Engineer: The target is probable prefoldin subunit 6 from Neoptera: MEKEAAAMQKRLQSEVESYQSAQKDFQKLVQQRQILIGQLNENECVMDELNLLKADNKVYKLYGPVLVKDLEESRQNVGKRMEYIKKEVDRTNNNL

The starting binder is a nanobody, numbered sequentially along its chain: QVQLVESGGGLVQAGGSLRLSCGASGTTSTPDRMGWYRQASGKQRELVASINTYGYTDYADSVKGRFTISRDNAKNTVYLQMNSLKPEDTAVYYCKALVYEGGEYDDYWGQGTQVTVSS

Folding the sequences together gives this model.
Amino acid sequence: MEKEAAAMQKRLQSEVESYQSAQKDFQKLVQQRQILIGQLNENECVMDELNLLKADNKVYKLYGPVLVKDLEESRQNVGKRMEYIKKEVDRTNNNL
Amino acid sequence: QVQLVESGGGLVQAGGSLRLSCGASGTTSTPDRMGWYRQASGKQRELVASINTYGYTDYADSVKGRFTISRDNAKNTVYLQMNSLKPEDTAVYYCKALVYEGGEYDDYWGQGTQVTVSS
């Protein structure tokens, strides 16, 4: 009876510790996901600005052909970064 | 091919409410960032609110606390709930969506819906 109660108490303590560890891991994953979503938002805003510059013919006339090529490269790079971040967000959803 | 159609505009008295909707069609992918811009007569078009696929929102300072943006990704639709409307909110409201189409991200715009707030 006393040995059975002590064994049960040890088992309960182990379950509490496992729960607390899992809770910390979950909070860490939630924080990581929010950081990634914020980074995605920043890149989306940059893409929106690049797309406005692309649509404004007066801006192209002022900055010339070299800037036009750099603008297209920037849009490509931002787009690849957006795809990467989306994959990272999806990875955090699978771990939650 | 990608088309955005706004609805819900109209005439309302100051202090009133309106709800704008914008549906995106002609795309095979869920639009990325969607948002609302407005242009008052003789003014530049300005951002009102935007929301990404995951629910991250941005608001203009002039509408914070009064306007709420939301979206339904299954319907490719974005909404703008406008409460406590003021005459200075009078403008044409445009929907915009960032869409991955043809191997690149580009912006698409609606034709706009008029919102008029009378004093």

Analyst: All the structures and outcomes here are model predictions, untested by experiment.

Engineer: Weaker or stronger: the binder with Asn52 to Asp? This CDR2 asparagine hydrogen-bonds to the target's Glu44.

Analyst: Much weaker, by prediction, and the candidate has no reliable placement on the target. Aspartate probably fails because it replaces a hydrogen-bond donor with a negative charge facing another negative charge. The starting design remains our template.

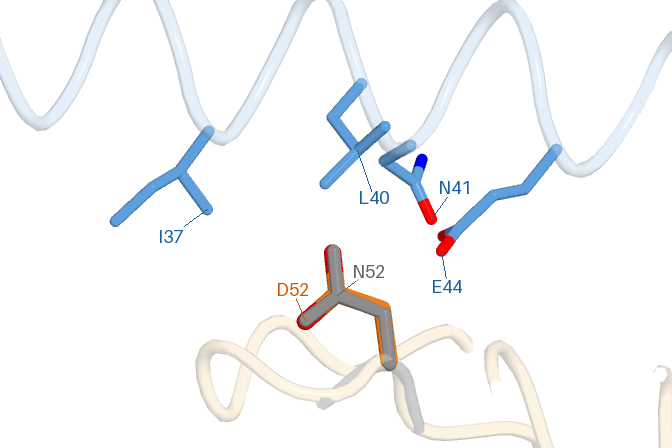
Asn52 to Asp, overlaid on the template's pose near Asn41 and Glu44, with the old side chain gray, the new one orange and target residues blue. Each close-up shows one of several predicted models, with close polar atoms joined by dashes; the text goes by what most predictions agree on, which may be fewer bonds.

Engineer: I'm thinking about Tyr105 to Met in CDR3. The tyrosine packs against the target's Met47, Gly79, Met82 and Glu83, and hydrogen-bonds to Glu83, Lys86 and, through the backbone, Arg75. Worth it?

Analyst: Probably not; binding is predicted to fall sharply. No convincing complex emerges. Methionine is hydrophobic, but it lacks the flat ring and hydroxyl that seem to suit this partly polar site.

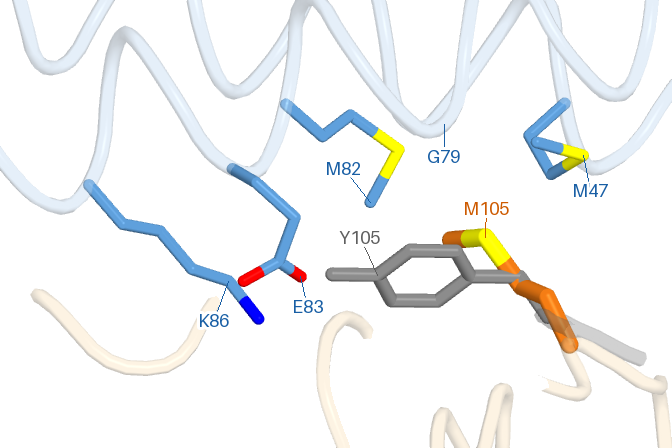
Tyr105 to Met, overlaid on the template's pose near target Met47, Met82, Glu83 and Lys86.

Engineer: Leu98, also in CDR3, rests against the target's Glu44 and Met47. Does binding survive Leu98 to Ile intact?

Analyst: No, it weakens greatly in the model, and the binding position becomes uncertain. Isoleucine is the same size but branches closer to the backbone, which may spoil the fit or the loop's shape.

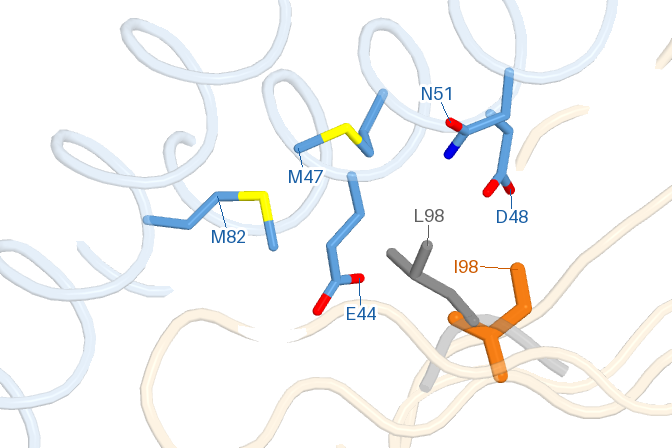
Leu98 to Ile, with target Glu44, Met47 and Asp48.

Engineer: Should I prioritize Tyr54 to Asp with Asp107 to His? Tyr54 in CDR2 covers the target's Ile37, Leu40 and Val89. Asp107 in CDR3 touches Asn51 and sits near the like-charged Asp48.

Analyst: No, deprioritize it; predicted binding drops steeply, with no dependable pose. Putting a small charged group on a hydrophobic patch is a plausible cause, but I can't separate the two mutations.

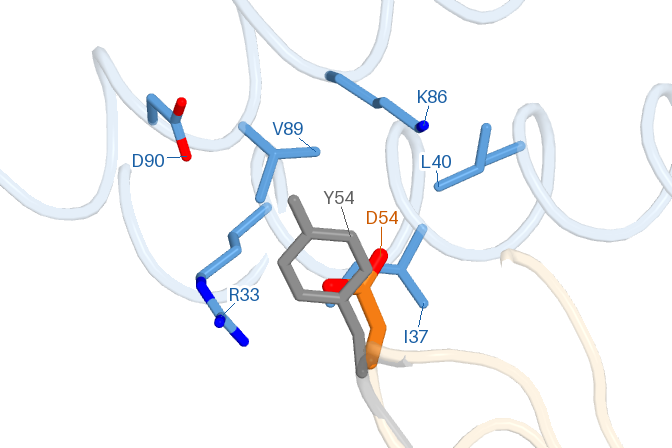
Tyr54 to Asp, overlaid on the template's pose near target Ile37, Leu40 and Val89.

Engineer: Would swapping the template for Tyr54 to Thr alone, at that same patch, improve our hit?

Analyst: No, the model shows a large setback and can't settle on a pose. Threonine is uncharged, so the likely problem is losing the broad ring that spans those hydrophobic side chains.

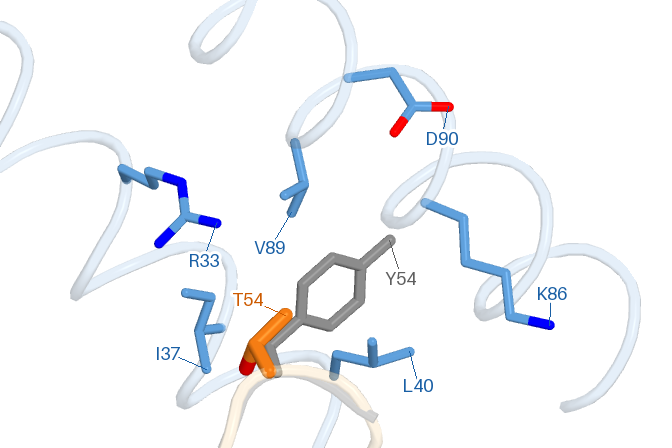
Tyr54 to Thr, overlaid on the template's pose near target Ile37, Leu40 and Val89.

Engineer: Weaker or stronger: Arg33 to Gln with Tyr54 to Leu? The binder's Arg33, in CDR1, hydrogen-bonds to the target's Asn41 and both packs and forms a salt bridge with Glu44. Tyr54 covers the hydrophobic patch.

Analyst: Weaker, the prediction says, again without a trustworthy pose. Glutamine gives up the positive charge, while leucine keeps hydrophobicity but loses the ring. Either could contribute.

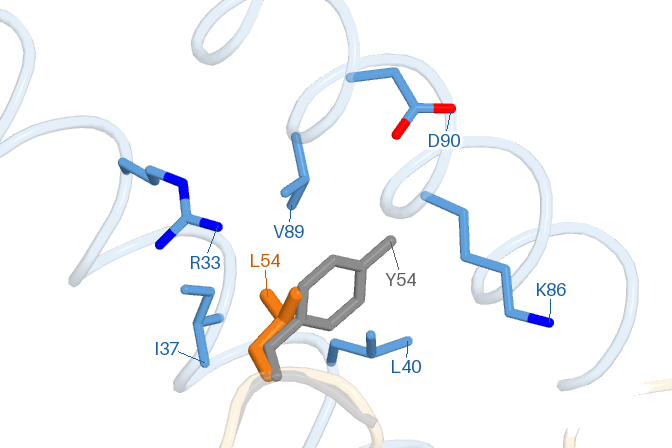
Tyr54 to Leu, overlaid on the template's pose near target Ile37, Leu40 and Val89.

Engineer: Is Arg33 to Lys with Asp106 to Glu worth it? Arg33 holds the target's Asn41 and Glu44, and Asp106 in CDR3 forms a salt bridge with Lys54.

Analyst: Probably not; a large loss of binding is expected, and the candidate finds no clear placement. Both charges are preserved, so geometry may matter: lysine lacks arginine's spread of hydrogen-bond donors, and glutamate reaches farther than aspartate.

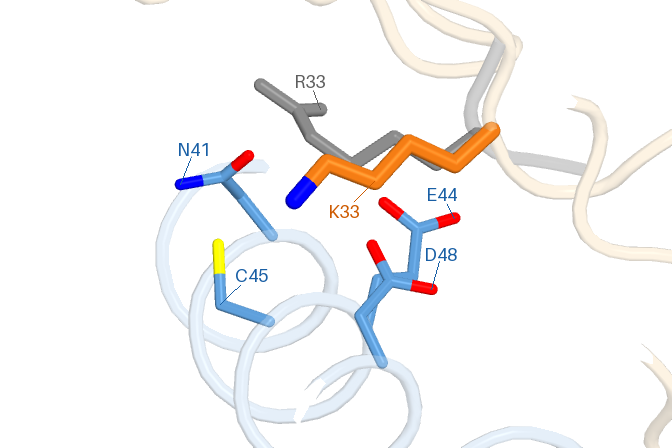
Arg33 to Lys, overlaid on the template's pose near target Asn41, Glu44 and Asp48.

Engineer: Does binding survive Ser29 to Phe with Asp58 to Asn? Ser29 in CDR1 has no consistent target contact, and Asp58 in CDR2 only grazes Asn41 and Cys45.

Analyst: Yes, and it is predicted to improve, so this becomes the template. Phe29 makes no lasting contact either, and Asn58 grazes the same residues. Elsewhere, the binder's Tyr100 now leans on Glu83, Tyr105 adds a backbone hydrogen bond to Asn51, and Asp106 pairs with Arg75. Leu98 leaves Glu44, and the binder's Glu104 moves away from Glu72. Removing a negative charge near an acidic surface may help, but neither mutation can be credited alone.

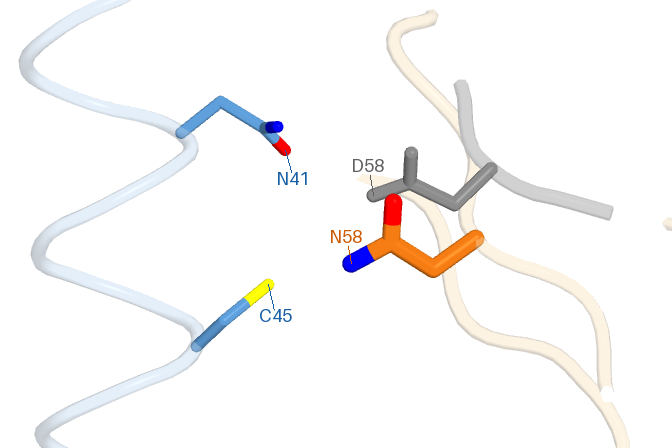
Asp58 to Asn, with target Asn41 and Cys45.

Engineer: Should I prioritize Asn58 to Arg, at that position skimming the target's Asn41 and Cys45?

Analyst: Yes, prioritize it; computed binding rises. Arg58 forms a salt bridge with the target's Glu42 and lies against Cys45. Its length and positive charge probably let it use an acidic residue that asparagine couldn't reach. The template now carries Phe29 and Arg58.

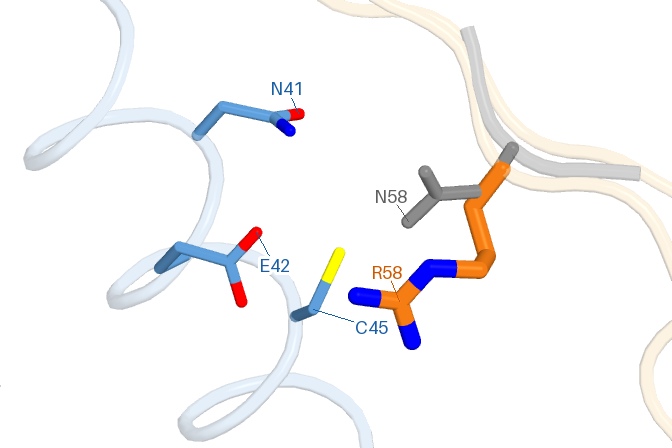
Asn58 to Arg, with target Asn41, Glu42 and Cys45.

Engineer: Tyr100 in CDR3 leans on the target's Glu83. Would moving to Tyr100 to Arg improve our hit?

Analyst: No, it's a lateral change in the model, so we keep Tyr100. Arginine retains the packing and adds a salt bridge with Glu83. The cost of stripping water from the charges may cancel that benefit.

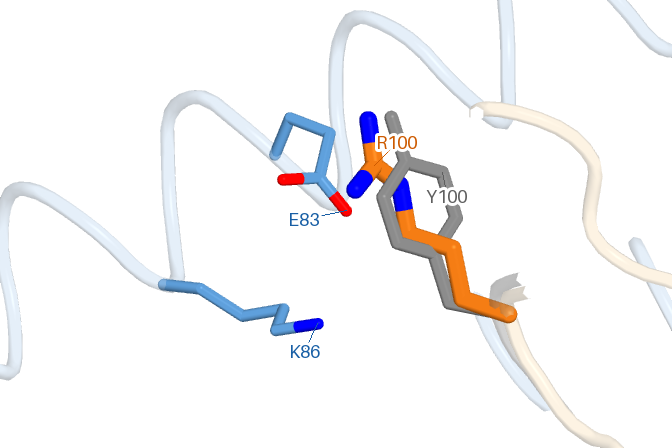
Tyr100 to Arg, with target Glu83 and Lys86.

Engineer: Weaker or stronger: Tyr54 to Arg with Tyr100 to Phe? These tyrosines meet the target's hydrophobic patch and Glu83, respectively.

Analyst: Far weaker, as predicted, with no well-defined complex. I suspect Arg54 more, since it brings charge to the hydrophobic patch while Phe100 only drops a hydroxyl, but this pair can't establish that.

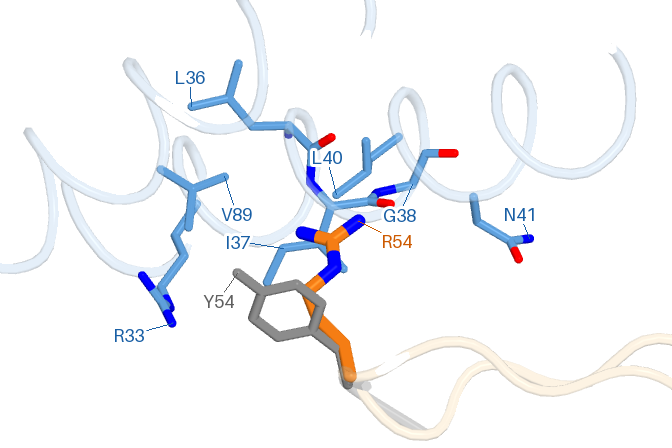
Tyr54 to Arg, overlaid on the template's pose near target Ile37, Leu40 and Val89.

Engineer: What about Asp32 to His with Asp106 to Tyr? Asp32 in CDR1 forms a salt bridge with the target's Lys86 but lies near Glu44, and Asp106 pairs with Arg75. Worth it?

Analyst: Probably not; binding is predicted to fall. His32 packs against Lys86 and hydrogen-bonds to it, while Tyr106 only brushes Asn51. Losing both salt bridges likely outweighs any relief from repulsion near Glu44.

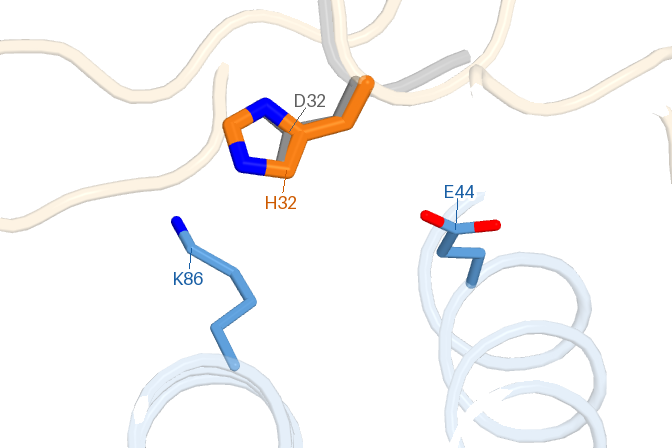
Asp32 to His, with target Glu44 and Lys86.

Engineer: Does binding survive Arg33 to His with Tyr100 to Phe? In this template, Arg33 hydrogen-bonds to the target's Asn41 and forms salt bridges with Glu44 and Asp48, while Tyr100 touches Glu83.

Analyst: No, modelled binding weakens drastically, and no credible pose remains. Histidine is shorter and mostly neutral, so it probably can't link those acids, though Phe100's share isn't isolated here.

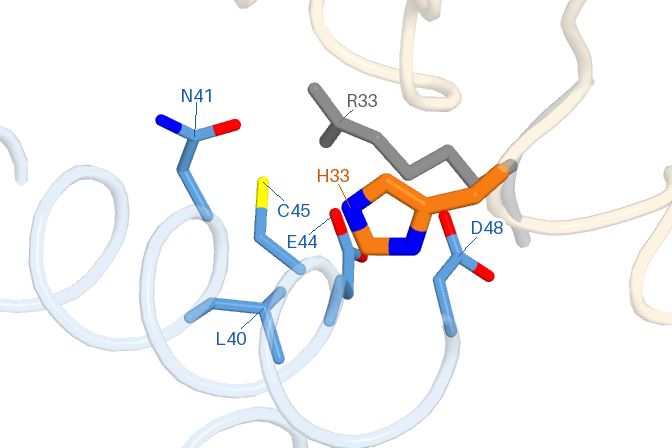
Arg33 to His, overlaid on the template's pose near target Asn41, Glu44 and Asp48.

Engineer: Should I prioritize Asp32 to His with Tyr54 to Glu? Asp32 pairs with the target's Lys86, and Tyr54 spans Ile37, Leu40 and Val89.

Analyst: No, deprioritize it; expected binding falls. His32 merely packs against Lys86. Glu54 gains a salt bridge with the target's own Arg33 and keeps Ile37, but lets go of Leu40 and Val89. The binder's Arg33 picks up Cys45, while Asn52 stops packing against Glu44 and Arg58 loses Glu42. The new salt bridge seems poor compensation.

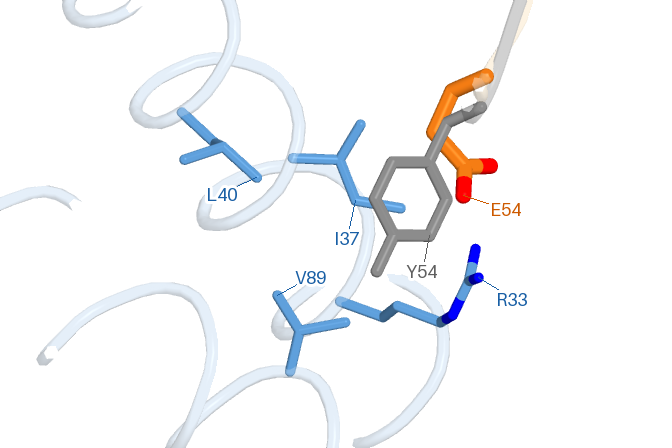
Tyr54 to Glu, with target Arg33, Ile37, Leu40 and Val89.

Engineer: Would Tyr54 to Phe alone, over those same hydrophobic residues, improve our hit?

Analyst: No, the predicted change is lateral, and the template stays. Phe54 still covers Ile37, Leu40 and Val89, although Arg58 loses its salt bridge with Glu42. Set beside threonine, this suggests that the ring matters and the hydroxyl is dispensable.

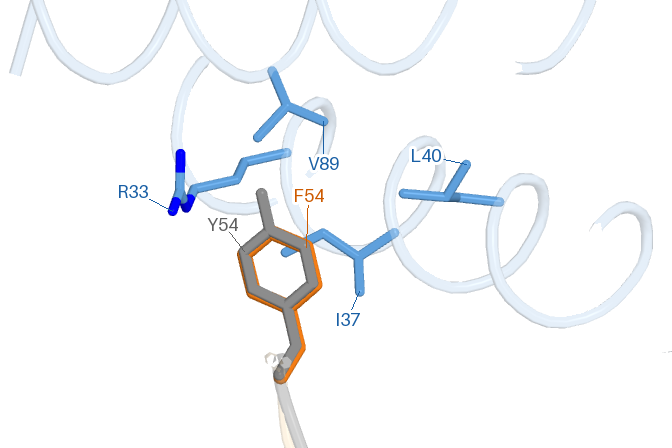
Tyr54 to Phe, with target Ile37, Leu40 and Val89.

Engineer: Weaker or stronger: Tyr54 to Arg with Tyr105 to His? Tyr54 covers that patch, while Tyr105 nestles against the target's Met47, Gly79, Met82 and Glu83, with hydrogen bonds including those to Glu83 and Lys86.

Analyst: Much weaker in the model. Arg54 keeps Leu40 but turns to Asn41 and Glu44, which both lose their bonds to the binder's Arg33. His105 retains only the methionines and the backbone bond to Arg75. New hydrogen bonds from the binder's Asn52 and Lys96 apparently can't offset the lost tyrosine contacts.

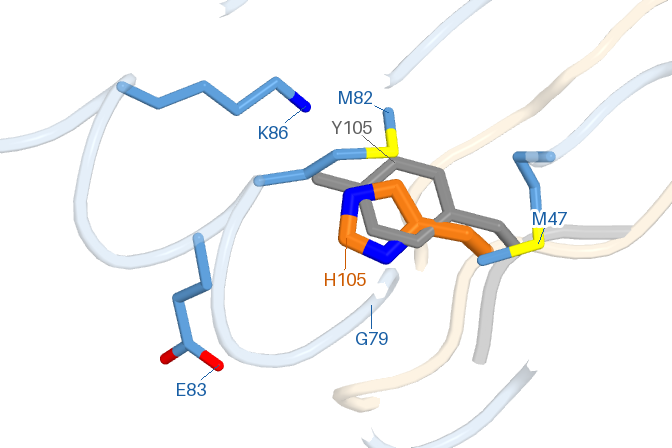
Tyr105 to His, with target Met47, Met82, Glu83 and Lys86.

Engineer: I'm thinking about Tyr100 to Phe by itself, where the ring meets the target's Glu83. Worth it?

Analyst: Not for binding; little change is expected, so Tyr100 stays. Phe100 keeps that contact, while Arg58 loses its pairing with Glu42. This tolerance suggests that Arg54 and His33 drive the predicted losses in the earlier candidates containing Phe100.

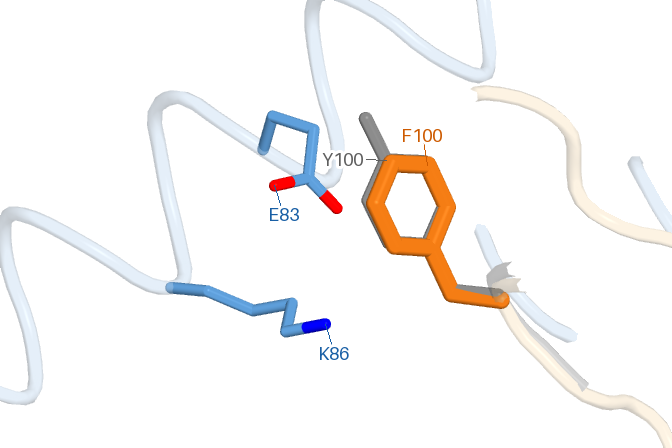
Tyr100 to Phe, with target Glu83 and Lys86.

Engineer: Ser50 in CDR2 makes only slight contact with the target's Asp48. Does binding survive Ser50 to Phe intact?

Analyst: No, it is predicted to weaken severely. Phe50 just skims Asn41 and Cys45. The binder's Arg33 gains Cys45 and Asp106 pairs with Lys54, but Arg58 loses Glu42 and Cys45, and framework Tyr37 leaves Leu52. The bulky ring probably disturbs its neighbors while adding little itself.

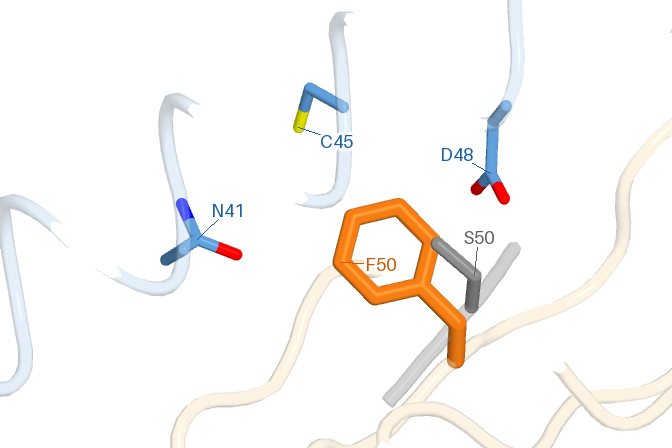
Ser50 to Phe, with target Asn41, Cys45 and Asp48.

Engineer: Which design comes out best overall?

Analyst: The template carrying Ser29 to Phe and Asp58 to Arg. It is predicted to bind far better than the starting design, though its modelled interface is only moderately certain.

Its sequence is: QVQLVESGGGLVQAGGSLRLSCGASGTTFTPDRMGWYRQASGKQRELVASINTYGYTRYADSVKGRFTISRDNAKNTVYLQMNSLKPEDTAVYYCKALVYEGGEYDDYWGQGTQVTVSS

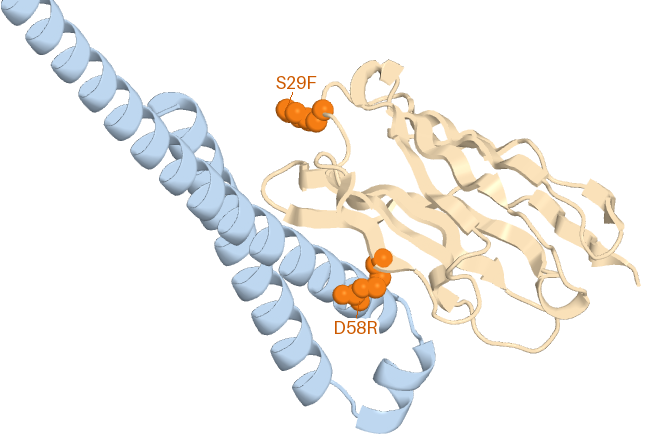
The final complex, with the target pale blue, the binder pale orange and side chains that differ from the start as orange spheres.

Engineer: What does this target want from a binder?

Analyst: The predictions favor aromatic anchors on its helices, supported by well-placed charges. Binder position 54 needs a ring, tyrosine or phenylalanine, over Ile37, Leu40 and Val89. Position 105 favors tyrosine, which packs against Met47 and Met82 while hydrogen-bonding to Glu83 and Lys86.

Along the target's acidic stretch of Glu42, Glu44 and Asp48, the model favors arginine at binder positions 33 and 58 and a neutral donor, Asn52. The binder's Asp32 and Asp106 appear useful opposite Lys86 and Arg75, though the evidence for them and for Arg33 comes from paired mutations. Keep leucine at 98 and a small residue at 50; position 100 accepts tyrosine, phenylalanine or arginine.

Avoid negative charge facing Glu44, small or charged residues on the hydrophobic patch, and added bulk at 50. Even conservative swaps can be costly in these predictions, and an extra salt bridge doesn't guarantee a gain.